# Antibody side chains at an acylphosphatase surface

The target is an acylphosphatase from Secundilactobacillus, and the binder is an antibody Fv.

Target sequence: MSAYQLTVYGRVQGVGFRWSTLRLATEMKMAGTVKNLLDGSVQIVIEGPEEKIAVFIEKLEHNLTPFAKVSSIDKQPIPNQNLTDFQIID

Starting design: VH: QVHLEESGGGLVKPGGSLRLSCVASGFTFSSDAMSWIRQAPGKGLEWLSYINEDGSYTSNADSMKGRFTISRDNARSSLYLQVHSLRVEDTAVYYCARPGEDEDELFLALLHWGQGTLVTVSS VL: QSALTQPPSASGTPGQRVTISCSGSSSNVGIEDVHWYQQLPGTAPKLLIYSDSRRPSGVPDRFSGSRSGTSASLAISGLRSEDEADYYCAAFDVISETRVFGTGTKVTVL

Folding the sequences together gives this model.
Amino acid sequence: MSAYQLTVYGRVQGVGFRWSTLRLATEMKMAGTVKNLLDGSVQIVIEGPEEKIAVFIEKLEHNLTPFAKVSSIDKQPIPNQNLTDFQIID
Amino acid sequence: QVHLEESGGGLVKPGGSLRLSCVASGFTFSSDAMSWIRQAPGKGLEWLSYINEDGSYTSNADSMKGRFTISRDNARSSLYLQVHSLRVEDTAVYYCARPGEDEDELFLALLHWGQGTLVTVSS
Amino acid sequence: QSALTQPPSASGTPGQRVTISCSGSSSNVGIEDVHWYQQLPGTAPKLLIYSDSRRPSGVPDRFSGSRSGTSASLAISGLRSEDEADYYCAAFDVISETRVFGTGTKVTVL
């Protein structure tokens, strides 16, 4: 079980990206959070096996929603948070 | 110095068709998604349709499905709206609009608007 | 397709503060940022406020916005005769995957 903080840059606010991220994480049965940052990026905390996290990131970069356009994702390891669900937070 | 110029409006009878155009300048047209919005006389704004940067994805408001087709020609910096089976209630000013997509405008919705083209549907 | 609800009109005298409400739902205003447009008579709409509270270059700071819960508000302080216009809120709706506008508010300066 690993945990990462992802910072997602691009056209990712105001286009349903957080909602689509919640749907993806729920479908993949992964725990975490997603929120908008003031600089226009989206911050995601994601927990799970390394292989599942890699698939999750690949899906974020491609085909998550037709209205969003991901330019880059910064990935930072963090300690496990022992989260039980995935939530949109403020 | 972003400029959007709509054209192709005019008087048309119910059941008729028009092709609206929007010519863009002052930015890299192929890098931006585009929208059409309309406003009936004395009424509010209504979003009609959206097209992404390369035209691979389009969507229309539910009330307009099957009658309106959005397209773009990136080589000519032009956006189009083909309107069919026109009704009197389609009488409106039609606007094209550009959302801001550069780093400084990531939060902007519809930053640049044209001045509109009037479509009048009347017998 | 649902619209965001705004009062049809608001009025004030020069120098007063006028507020305009925008009521949405959990699938739009409750989760996505709200933008505001000003439309002066006979002109195209202009972006007035974006991302709830930010002003584009050239918009005076007497225009301010906020969002809380499923509602948003535009405030015009120091009302001036040139503020007489129609005002629209807008947000993305995540369920319908469309942009929705408010019903519009005509501001009259008395």

The site centers on the loop from Val12 to Gly16. Around it lie helix residues Arg18 and Trp19, strand residues Arg11 and Ile88, and another loop carrying Pro66 and Phe67.

Antibody residues are prefixed H: (heavy) or L: (light) and numbered sequentially along each chain; target residues have no prefix. Each trial modifies the parent, the best design so far, and a change is kept only if it improves on that parent. All structures and binding outcomes here are computed, not measured.

## 1. H:Glu53→Gln

Grafting H:Glu53→Gln onto the parent is predicted to loosen its grip. In CDR-H2, the glutamate forms a salt bridge with Arg11. Glutamine has a similar shape but no charge, and the variant finds no reliable pose, suggesting that the charge matters.

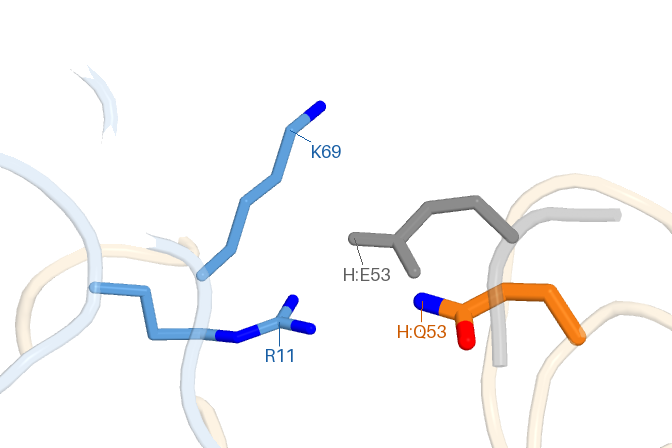
H:Glu53→Gln near Arg11 and Lys69, with the old side chain gray, the new one orange and target residues blue. Throughout, dashed lines are the polar contacts of just the one model drawn; the text goes by what most predictions agree on, which may be fewer bonds.

## 2. L:Glu32→Asp

L:Glu32→Asp is a predicted setback. This CDR-L1 glutamate hydrogen-bonds to the backbone of Gly14 and Gly16, rests against Gly14 and forms a salt bridge with Arg18. With aspartate, the binding arrangement becomes uncertain. The charge survives, but a side chain one carbon shorter may not reach all these partners.

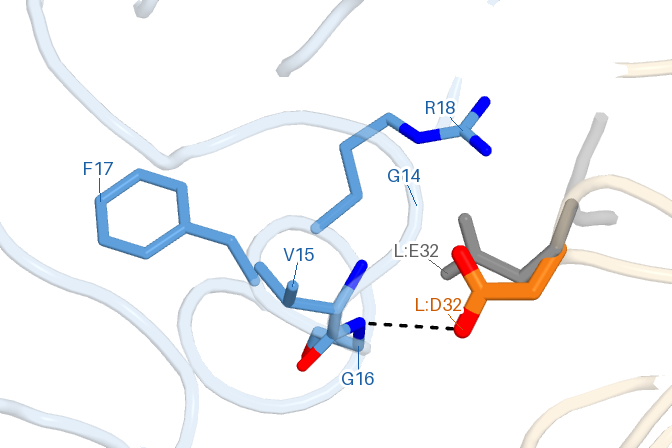
L:Glu32→Asp beside the target stretch from Gly14 to Arg18.

## 3. H:Phe107→Glu

The computed consequence of H:Phe107→Glu is weakened binding. This CDR-H3 phenylalanine makes no consistent contact with the target, yet the variant cannot be placed with confidence. The contacts do not explain the loss.

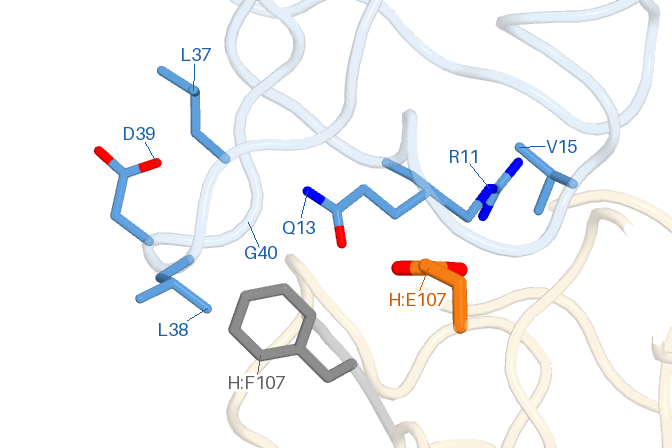
H:Phe107→Glu laid onto the parent's pose, near Arg11, Gln13, Val15 and Leu38.

## 4. H:Glu53→Pro

Modeled next is H:Glu53→Pro, which appears to impair binding. Proline cannot make the salt bridge to Arg11, and no dependable pose emerges. It also restricts the backbone, but the missing charge is the explanation it shares with glutamine.

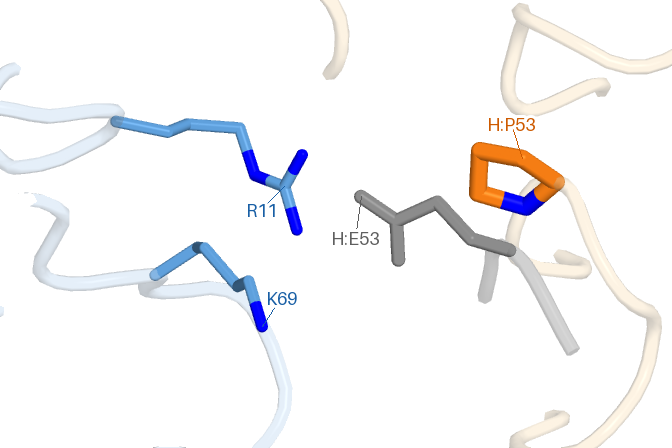
H:Glu53→Pro near Arg11 and Lys69.

## 5. L:Glu32→Ile

The L:Glu32→Ile variant is predicted to bind more weakly than the parent. Its placement is unresolved, and a hydrocarbon side chain can neither hydrogen-bond to the glycine loop nor pair with Arg18. Taken with aspartate, this suggests that the position needs both charge and reach.

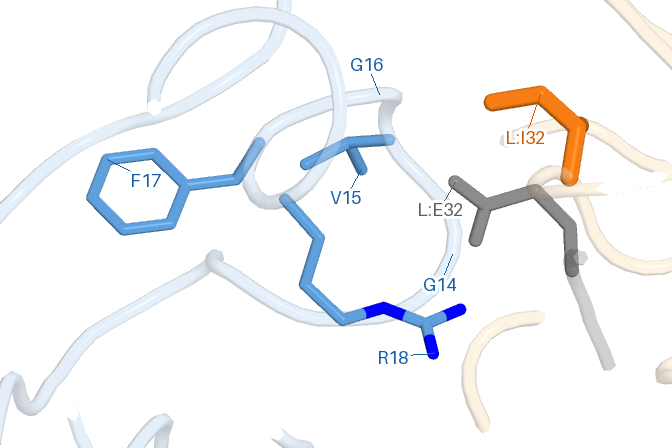
L:Glu32→Ile beside Gly14, Gly16 and Arg18.

## 6. L:Ile31→Val

Introducing L:Ile31→Val loosens the modeled grip. In CDR-L1, the isoleucine lies against Trp19 and Ile88 and makes a backbone hydrogen bond with Arg18. Valine leaves the pose in doubt. Being one carbon smaller, it may fill this hydrophobic patch less well.

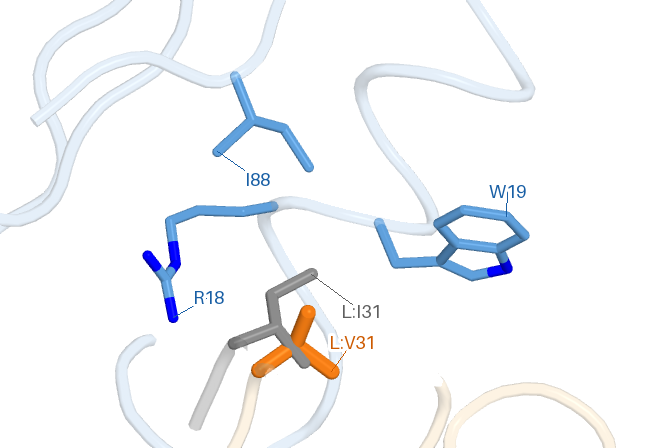
L:Ile31→Val among Arg18, Trp19 and Ile88.

## 7. L:Glu97→Tyr

L:Glu97→Tyr amounts to a computed setback. The CDR-L3 glutamate only grazes Phe67. An aromatic ring could in principle stack there, but the variant yields no trustworthy pose, and so faint an original contact does not reveal why.

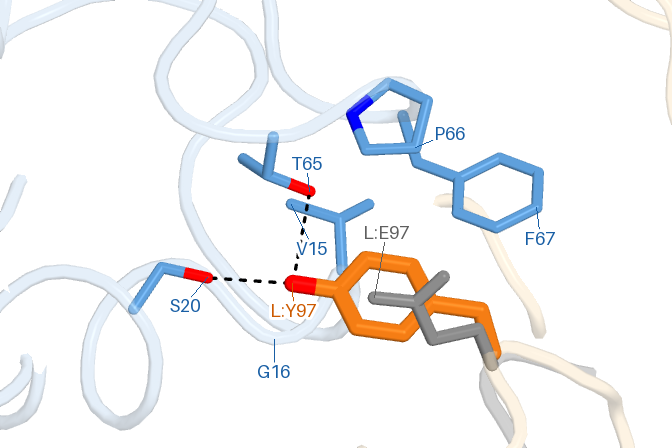
L:Glu97→Tyr near Thr65, Pro66 and Phe67.

## 8. H:Phe107→Leu

The expected result of H:Phe107→Leu is weaker binding. Leucine keeps the position hydrophobic, yet the pose is again uncertain. With no persistent target contact to lose, the cause is unclear, though the ring might help shape CDR-H3.

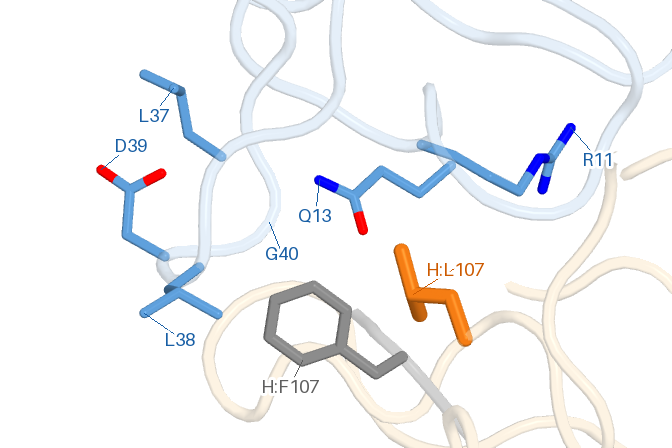
H:Phe107→Leu laid onto the parent's pose, near Arg11, Gln13 and Leu38.

## 9. L:Phe92→Trp

When L:Phe92→Trp is modeled, binding appears to suffer. This CDR-L3 phenylalanine sits against Gly14, Val15, Gly16 and Phe67. The tryptophan variant has no convincing pose, perhaps because its larger ring system crowds the glycine loop.

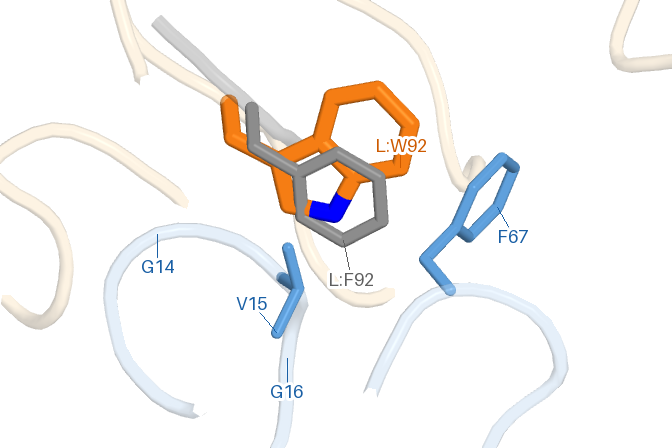
L:Phe92→Trp beside Gly14, Val15, Gly16 and Phe67.

## 10. L:Ile31→Thr

Set against the parent, L:Ile31→Thr is a weaker predicted binder. Threonine is smaller and more polar than isoleucine, and the complex is poorly defined. Like valine, it probably offers too little hydrophobic surface to Trp19 and Ile88.

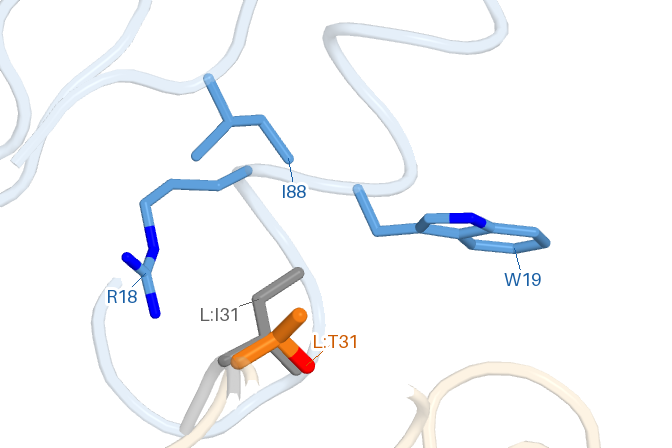
L:Ile31→Thr among Arg18, Trp19 and Ile88.

## 11. L:Phe92→Leu

Grafting L:Phe92→Leu onto the parent improves its predicted grip. Leucine keeps the contacts with Val15 and Phe67 but leaves the glycines. H:Phe107 and H:Leu108 now meet Phe67, H:Tyr57 lets go of it, and L:Glu97 settles against Pro66.

Considering tryptophan too, a smaller hydrophobic side chain seems to let neighboring loops close in. This variant becomes the parent.

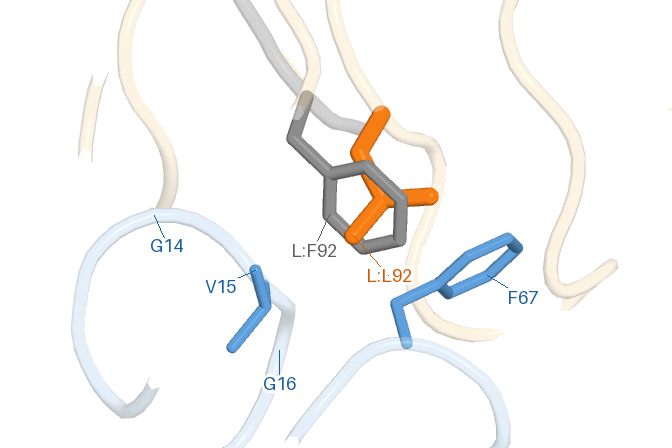
L:Phe92→Leu beside Gly14, Val15, Gly16 and Phe67.

## 12. L:Ile31→Val

On the new parent, L:Ile31→Val is a predicted setback. Both residues make the backbone hydrogen bond with Arg18 and touch Trp19, so the contacts alone do not explain the difference. Looser packing by a shorter side chain would fit all the results at this position.

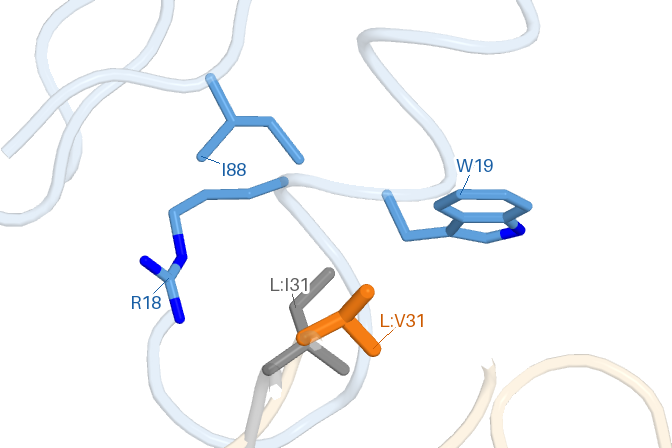
L:Ile31→Val in the L:Leu92 background, near Arg18, Trp19 and Ile88.

## 13. H:Leu108→Gln

The computed consequence of H:Leu108→Gln is greatly strengthened binding. The CDR-H3 leucine lies against Val15 and Phe67, whereas glutamine hydrogen-bonds to the backbone of Gln13 and rests on Gly14. H:Asp102 also comes up against Arg11, while H:Phe107 leaves Phe67.

The amide probably gives the loop's backbone a polar partner that leucine cannot supply. The change joins L:Leu92 in the parent.

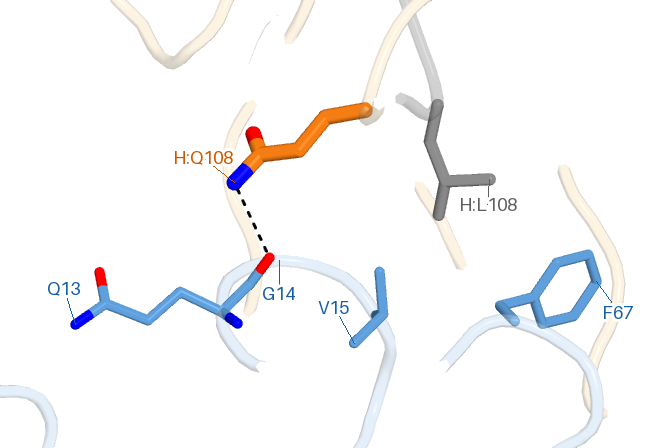
H:Leu108→Gln near Gln13, Gly14, Val15 and Phe67.

## 14. L:Val94→His

Modeling L:Val94→His points to severely impaired binding. The CDR-L3 valine sits on Trp19, and histidine keeps that contact while adding Gly16. However, L:Glu32 loses its hydrogen bond and packing with Gly14, along with its salt bridge to Arg18. The bulkier ring may disturb that glutamate's seating, a cost the added contact does not repay.

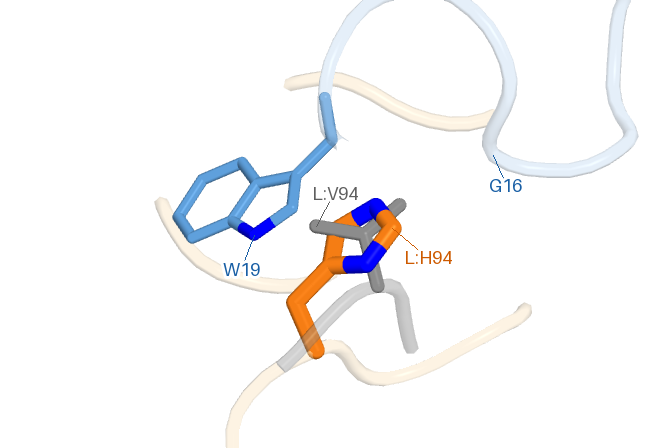
L:Val94→His beside Gly16 and Trp19.

## 15. L:Val94→Trp

The L:Val94→Trp variant is predicted to bind far more weakly than the parent. Tryptophan still touches Trp19, but neighboring L:Ile95 no longer does, and L:Glu32 again loses its Gly14 hydrogen bond and Arg18 salt bridge. Two different rings cause similar damage, which implicates bulk.

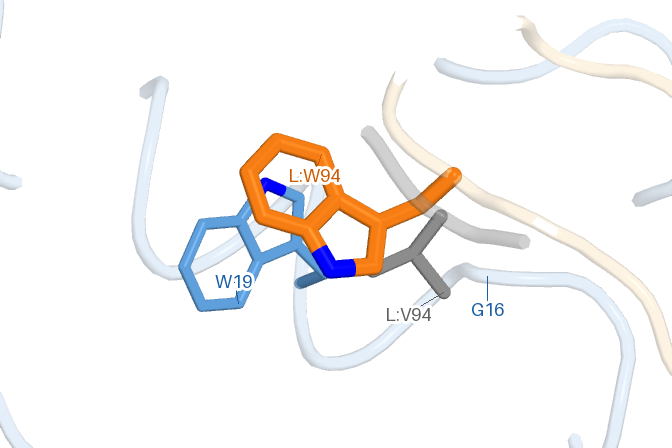
L:Val94→Trp beside Gly16 and Trp19.

## The final design

The best design carries L:Phe92→Leu and H:Leu108→Gln. It is predicted to bind far better than the start, and its interface is modeled with confidence.

Final design: VH: QVHLEESGGGLVKPGGSLRLSCVASGFTFSSDAMSWIRQAPGKGLEWLSYINEDGSYTSNADSMKGRFTISRDNARSSLYLQVHSLRVEDTAVYYCARPGEDEDELFQALLHWGQGTLVTVSS VL: QSALTQPPSASGTPGQRVTISCSGSSSNVGIEDVHWYQQLPGTAPKLLIYSDSRRPSGVPDRFSGSRSGTSASLAISGLRSEDEADYYCAALDVISETRVFGTGTKVTVL

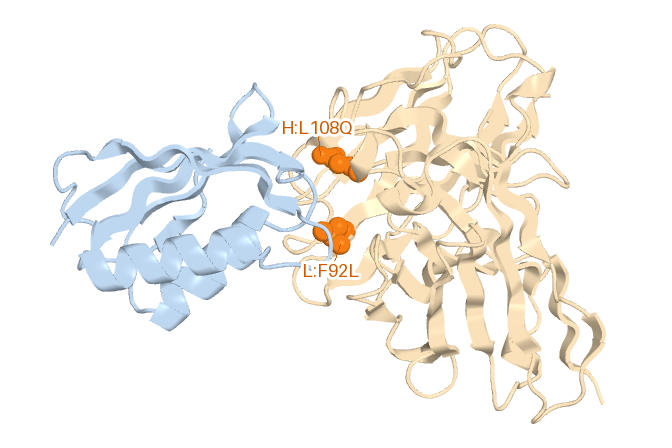
The final complex, with the target pale blue, the binder pale orange and the side chains that differ from the start as orange spheres.

## What this target wants from a binder

The predictions favor acidic partners for the arginines. H:Glu53 and H:Asp102 form salt bridges with Arg11, while L:Glu32 has the length to engage both Arg18 and the backbone of Gly14 and Gly16. The same loop rewards a polar side chain at H:108, where glutamine reaches the Gln13 backbone.

The hydrophobic patches favor carefully sized aliphatic residues: L:Leu92 against Val15 and Phe67, and L:Ile31 and L:Val94, joined by L:Ile95, against Trp19. In the final model, H:Phe107 lies on Arg11 and Val15, L:Glu97 touches Pro66, and H:Tyr50 meets Phe67 and hydrogen-bonds to the Pro66 backbone.

The predictions argue against removing the charge at H:53 or L:32, shortening L:31 or L:32, replacing H:Phe107 with leucine or glutamate, and putting bulky rings at L:92, L:94 or L:97. Above all, they favor changes that leave the hydrogen bonds and salt bridge of L:Glu32 intact.